The binder covers a patch of strands and neighbouring loops on a bacterial DUF1653 domain-containing protein, a surface that mixes hydrophobic side chains with polar groups.

Target sequence: MENRIFHPGDIVRHFKRERLTEGEKRTNRYLYQIVGPAVHSETREPLMVYQALYGDFGLYVRPYAMFCSEVDHKKYPDVKQKYRFEKV

The starting design is a 74-residue minibinder: DEDDDSVTIRAILFNKGEDRYTLTILFKYKNPKKENQAGIYWIDSPKELKEKKKLLEEIKEKYKGQPFYIRVVN

Folding the sequences together gives this model.
């Protein structure tokens, strides 16, 4: 189990990367780089900002707790990854 | 030739983490049918840092005149 503290620049994988074909795994699909924590200016909700390393290089934000949460293995019973995002 | 892997650079991201630097280069294919990929370079020693700084200067020269940004995060 890797360290659960995320720093800017850390590379993480989303659990859906496990479901890629062997050909797709040769790409950066479902790999992201941590930008860092943020706070929603209106609601004060803590957020995590991260950068897709593939495709359109989208810059995404997700509630911090949701970013750190475990995979719902009832919904995804074939997934071995424990957390939705894990450090690479 | 259009079947080569010609790219432009969208961004260069340089991050100082807790115990290592990471250089990430967001390459954008000129061919819109190809999926863009980042180059990711972990830097674990002063020698590697020197090598990656040299690489960065080479990239800046090769791609000069193209709009891209550099972000440094400490």
């Amino acid at each position: 189990m890797e360290n659960r503290i995320f720093h800017p620049g850390d590379i993480v994988r989303h659990f859906k990367r496990e479901r890629l074909t062997e050909g797709e795994k040769r790409t950066n699909r479902y790999l992201y780089q941590i930008v860092g924590p943020a706070v929603h200016s209106e609601t004060r909700e803590p957020l995590m900002v991260y950068q897709a390393l593939y495709g359109d290089f989208g810059l995404y934000v997700r509630p911090y707790a949701m970013f750190c949460s475990e995979v719902d293995h009832k919904k995804y019973p074939d997934v071995k990854q424990k957390y939705r995002f894990e450090k690479v | 030739d259009e079947d080569d892997d010609s790219v432009t650079i969208r961004a260069i991201l340089f991050n100082k983490g807790e115990d290592r630097y990471t250089l990430t280069i967001l390459f954008k294919y000129k061919n819109p049918k190809k999926e863009n990929q980042a180059g990711i370079y972990w830097i674990d020693s002063p020698k590697e840092l020197k090598e990656k700084k040299k690489l960065l200067e080479e990239i800046k020269e090769k791609y000069k005149g193209q709009p891209f940004y550099i972000r440094v995060v400490n």

All structures and outcomes are computed rather than measured, with each effect drawn from a comparison of predicted interfaces. Each mutant is built on the best design so far, called the reference, and its swaps carry forward only if it improves on that design.

## Mutant 1: p.Glu18Phe

The predicted binding outcome for p.Glu18Phe, compared with the starting design, is a large gain. In a binder loop, Glu18 hydrogen-bonds to and rests against target His7, whereas Phe18 finds no lasting partner.

The binder shifts instead. Its Phe14 settles against target Pro8, Gly9 and Gln33, while its Asn15 leaves Pro8 and Gly9 and its Arg10 leaves target Phe57. The benefit probably comes from this new seating. This mutant becomes the reference.

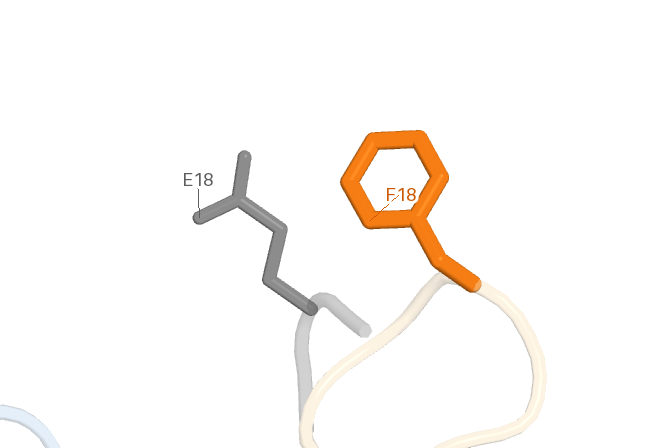
The p.Glu18Phe swap, with the old binder overlaid on the new pose, the old side chain gray and the new one orange; target residues, blue in close-ups, are too distant to appear. Each close-up shows one of several predicted models, with close polar atoms joined by dashes; the text follows the consensus of the predictions, so the two can differ.

## Mutant 2: p.Lys47Glu

Relative to the reference, p.Lys47Glu leaves the predicted association about the same. Position 47 lies in the binder's helix, where neither side chain holds a contact with the target, which may be why reversing the charge matters so little.

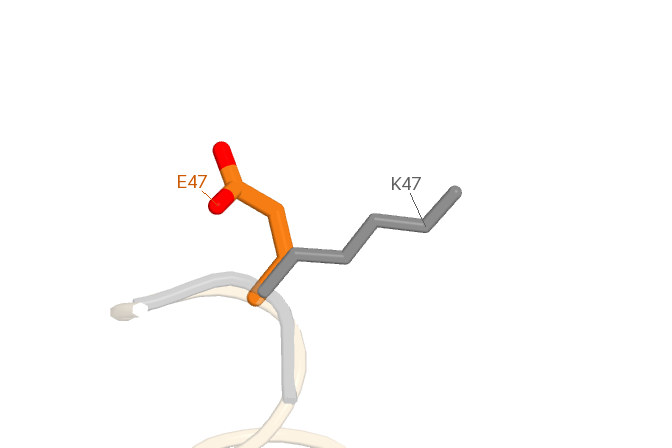
The p.Lys47Glu swap, with no target residue near enough to draw.

## Mutant 3: p.Phe14Leu + p.Ala38Gly

Set against the reference, p.Phe14Leu + p.Ala38Gly is predicted to bind far worse. Binder Phe14, on the first strand, normally covers target Pro8, Gly9 and Gln33. Binder Ala38, on the third, touches target Phe57 and makes a backbone hydrogen bond to target Asn28.

The mutant cannot be placed reliably. Both swaps remove nonpolar surface, and glycine can loosen a strand, but this pair alone cannot separate their effects.

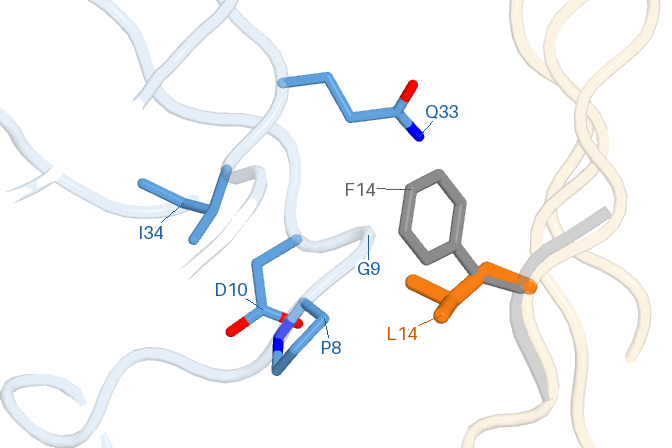
The p.Phe14Leu swap, overlaid on the reference pose, with target Pro8, Gly9 and Gln33.

## Mutant 4: p.Phe14Leu

For p.Phe14Leu alone, the computed outcome against the reference is a large loss. Leu14 reaches only target Gly9, and binder Thr24 loses its packing against target Gln33. Leucine is still hydrophobic, so the broad, flat ring seems to be what suits this spot. The swap is costly even without Gly38.

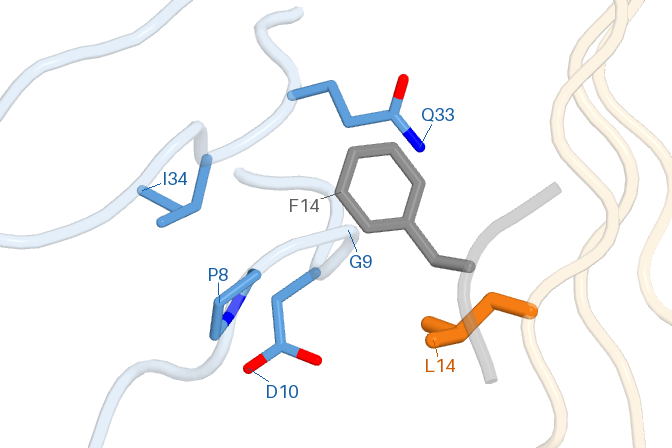
The p.Phe14Leu swap beside target Pro8, Gly9 and Gln33.

## Mutant 5: p.Leu26Val + p.Phe27Arg

Relative to the reference, p.Leu26Val + p.Phe27Arg greatly weakens the modelled association. On the binder's second strand, Leu26 lies against target Phe57, which binder Phe27 only grazes. No dependable pose emerges for the mutant. Valine may be too short to reach the ring, or arginine may disturb the binder's fold.

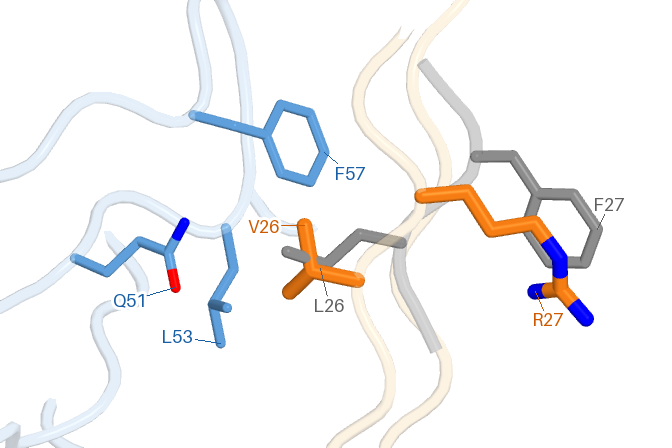
The p.Leu26Val + p.Phe27Arg swaps with target Gln51, Leu53 and Phe57.

## Mutant 6: p.Ala38Ser

Next, p.Ala38Ser is predicted to bind better than the reference. Serine keeps alanine's backbone bond to target Asn28 and its contact with target Phe57, and adds hydrogen bonds to Asn28 and the backbone of target Leu53. A small hydroxyl apparently satisfies nearby polar groups without crowding them.

Binder Thr24 also gains contact with Leu53, and binder Ile40 with Asn28. Ser38 joins Phe18 in the reference.

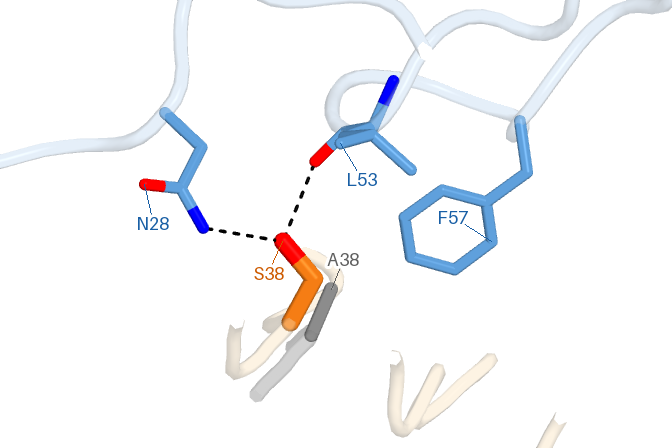
The p.Ala38Ser swap among target Asn28, Leu53 and Phe57.

## Mutant 7: p.Lys16Gln

The predicted outcome for p.Lys16Gln, compared with the reference, is a wash. Lys16, on the binder's first strand, hydrogen-bonds to the backbone of target Pro8 and forms a salt bridge with target Asp10. Glutamine keeps only the hydrogen bond, suggesting that the charge is dispensable. Lys16 stays.

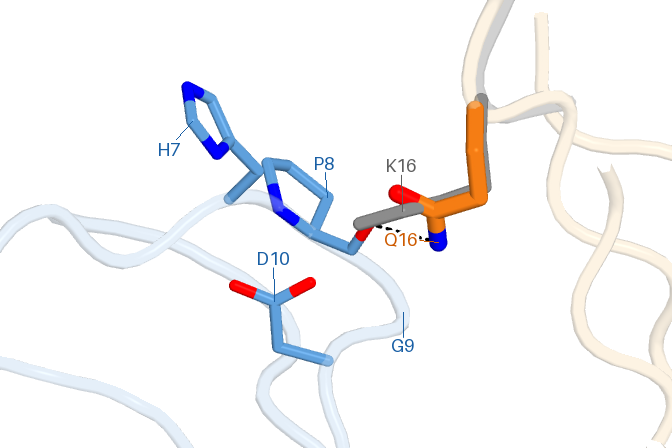
The p.Lys16Gln swap near target Pro8 and Asp10.

## Mutant 8: p.Phe18Pro + p.Thr22Ile

Relative to the reference, p.Phe18Pro + p.Thr22Ile sharply weakens the predicted association. Pro18 touches target His7, and position 22, on the binder's second strand, moves from target Ile11 to Gly9.

Binder Phe14 loses its contacts, while binder Arg10 and Asn15 regain those of the starting design. The earlier shift seems undone, perhaps because proline constrains the loop, though this mutant isolates neither swap.

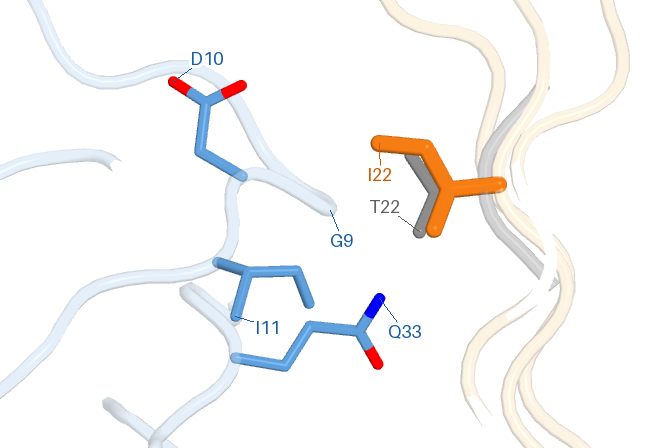
The p.Thr22Ile swap with target Gly9, Ile11 and Gln33.

## Mutant 9: p.Thr22Met

With p.Thr22Met, computed binding is far worse than for the reference. Binder Thr22 sits against target Ile11, but the methionine mutant has no trustworthy placement. Threonine is compact and branches near the backbone, which suits a strand; a longer, unbranched chain may not fit here.

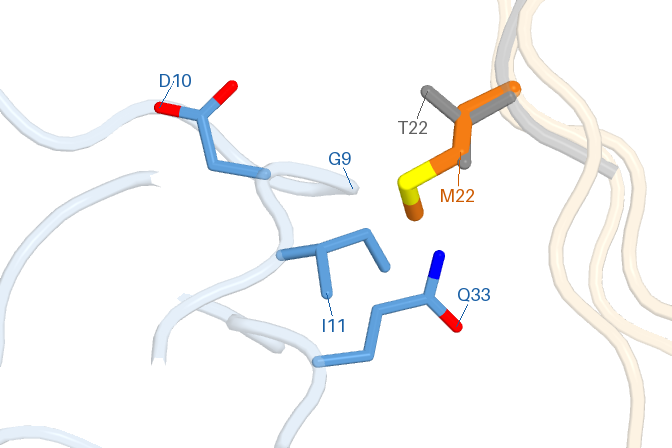
The p.Thr22Met swap, overlaid on the reference pose, with target Gly9, Ile11 and Gln33.

## Mutant 10: p.Lys16Ser

The expected binding outcome for p.Lys16Ser, against the reference, is a large loss. Lysine's links to target Pro8 and Asp10 give way to an uncertain pose. Since glutamine is tolerated, lost charge is an unlikely explanation. More plausibly, serine is too short to reach the Pro8 backbone.

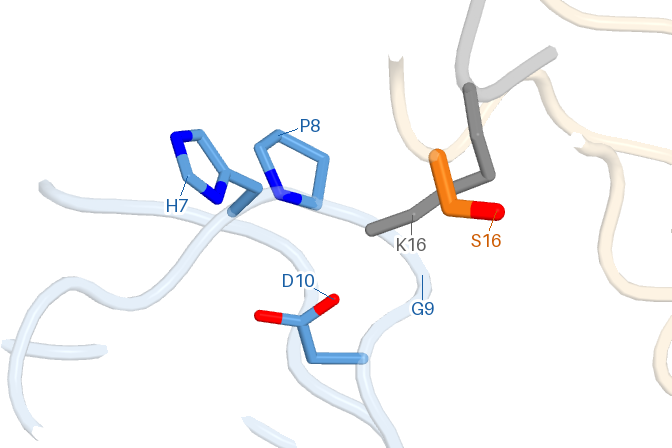
The p.Lys16Ser swap, superimposed on the reference pose, near target Pro8 and Asp10.

## Mutant 11: p.Lys16Gln + p.Leu26Arg

Relative to the reference, p.Lys16Gln + p.Leu26Arg greatly weakens the computed association. The mutant's contacts cannot be read with confidence. Gln16 alone is tolerated, so suspicion falls on Arg26, which puts a charged group where leucine offers target Phe57 a nonpolar surface.

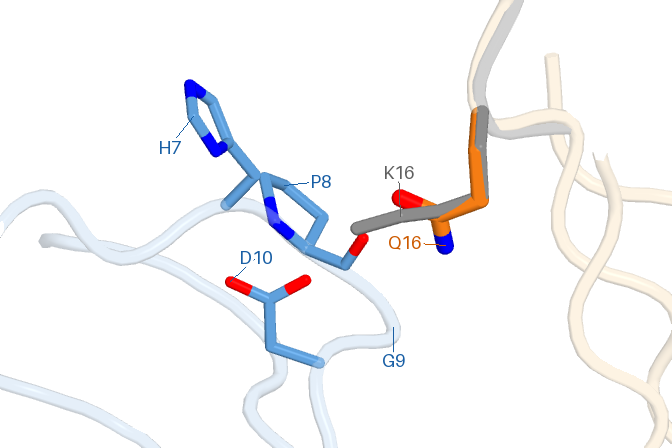
The p.Lys16Gln swap, overlaid on the reference pose, with target His7, Pro8 and Asp10.

## Mutant 12: p.Thr22Ile + p.Ser38Ala

The pair p.Thr22Ile + p.Ser38Ala is predicted to be roughly equivalent to the reference. Ile22 keeps the contact with target Ile11. Ala38 gives up serine's extra hydrogen bonds, and the packing that binder Thr24 and Ile40 gained with serine disappears too.

These contacts do not explain the even result, although isoleucine might offset a small cost. Neither swap is kept.

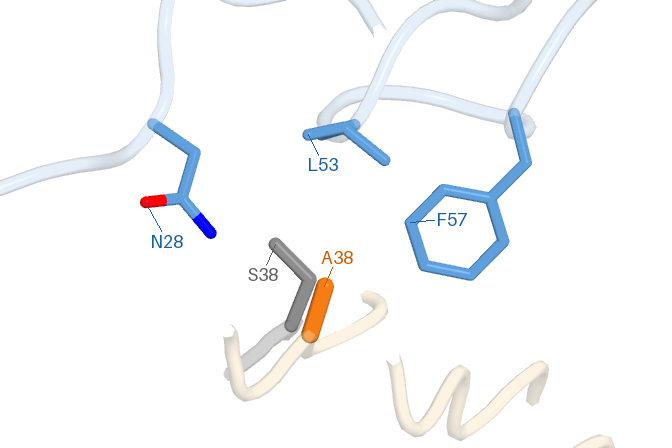
The p.Ser38Ala swap among target Asn28, Leu53 and Phe57.

## Mutant 13: p.Thr22Ile

For p.Thr22Ile alone, the modelled outcome against the reference is a wash. Isoleucine meets target Ile11 as threonine does, and shares the branching that methionine lacks, so shape seems to matter more than the hydroxyl. This also points to Pro18 as the likely source of the loss in mutant 8. The reference is unchanged.

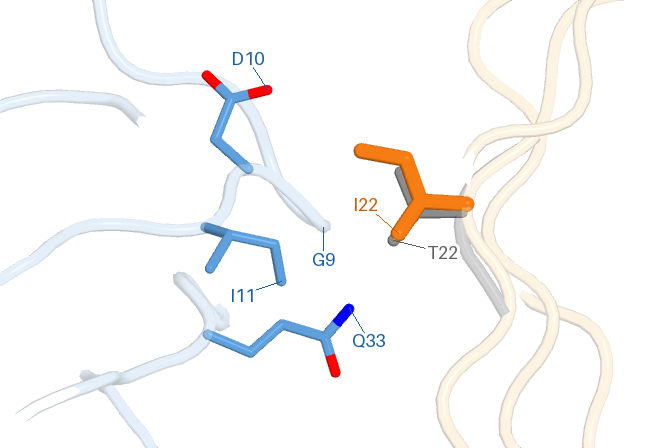
The p.Thr22Ile swap beside target Gly9, Ile11 and Gln33.

## Mutant 14: p.Phe14Arg + p.Leu26Glu

Relative to the reference, p.Phe14Arg + p.Leu26Glu severely weakens the predicted association. Charges replace the nonpolar groups facing target Pro8 and Phe57, and no convincing pose is found. Burying a charge without a partner is costly, so either swap could be responsible.

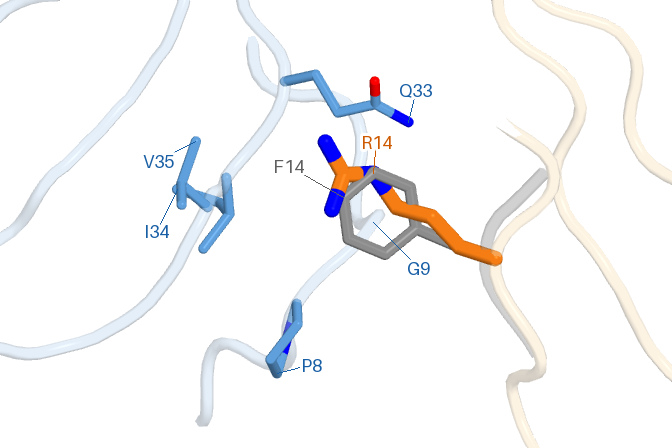
The p.Phe14Arg swap, superimposed on the reference pose, with target Pro8, Gly9 and Gln33.

## Mutant 15: p.Ile12Asn + p.Thr22Ile

Set against the reference, p.Ile12Asn + p.Thr22Ile is predicted to bind better. On the binder's first strand, Ile12 only brushes target Gln51, and Asn12 brushes both Gln51 and Gln33. Position 22 stays against target Ile11.

Because Ile22 alone changes little, Asn12 appears to make the difference, by itself or together with it. An amide may suit the neighbouring glutamines, but such faint contacts do not settle the reason. Both swaps are kept.

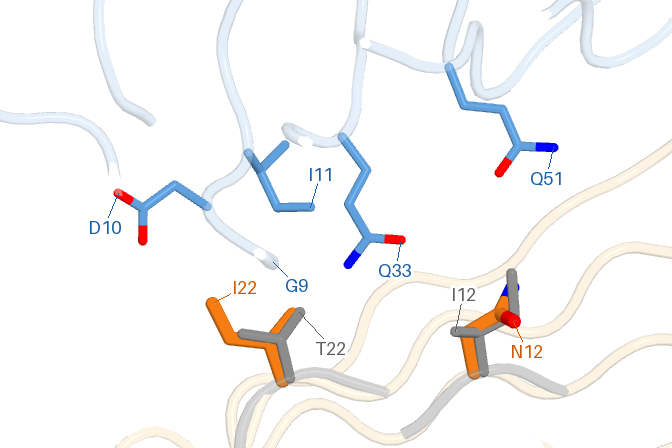
The p.Ile12Asn + p.Thr22Ile swaps with target Ile11, Gln33 and Gln51.

## Mutant 16: p.Lys28Gln

The predicted outcome for p.Lys28Gln, compared with the updated reference, is a wash. On the binder's second strand, both side chains lean on target Phe57, and glutamine adds a hydrogen bond to the backbone of target Asp56. That bond may merely replace one made with water. Lys28 stays.

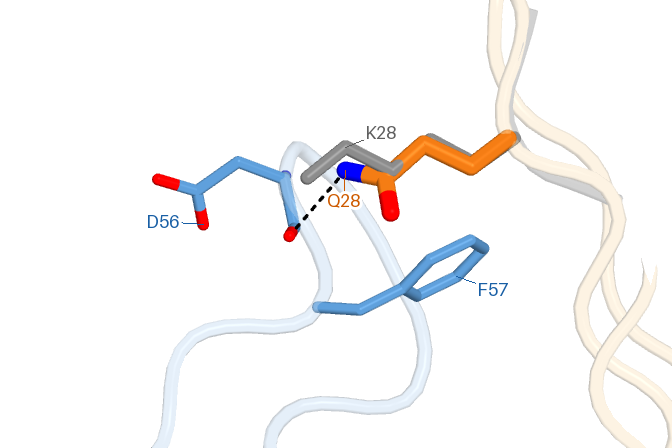
The p.Lys28Gln swap beside target Asp56 and Phe57.

## What this target wants from a binder

The best design is mutant 15, which carries p.Ile12Asn + p.Glu18Phe + p.Thr22Ile + p.Ala38Ser. It is predicted to bind far better than the start, with a confidently modelled interface.

Its sequence: DEDDDSVTIRANLFNKGFDRYILTILFKYKNPKKENQSGIYWIDSPKELKEKKKLLEEIKEKYKGQPFYIRVVN

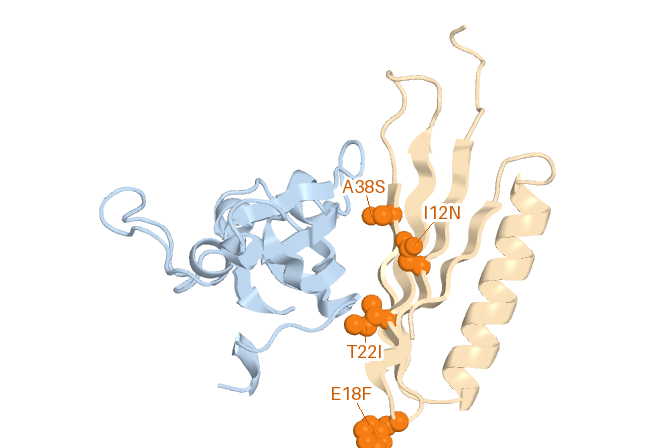
The whole final complex, with the target pale blue, the binder pale orange and side chains that differ from the start as orange spheres.

The predictions favor nonpolar anchors on the binder's strands: the Phe14 ring over target Pro8, Gly9 and Gln33, and Leu26 against target Phe57. Binder Ile40 and Trp42 cover target Ile11, while binder Thr24 and Asn36 hydrogen-bond to target Gln33 and the Gly55 backbone, respectively, though no swap tests these four.

Around the anchors, the predictions favor a long hydrogen-bond donor at binder position 16, threonine or isoleucine at 22, and a small residue at 38, with serine preferred when 22 is threonine. They also favor Asn12 alongside Ile22, and Phe18, which seems to help indirectly through the pose.

They argue against leucine at 14, serine at 16 and methionine at 22. On the less direct evidence of paired swaps, they also discourage proline at 18 and charges at the anchors. An added hydrogen bond does not by itself guarantee a predicted gain.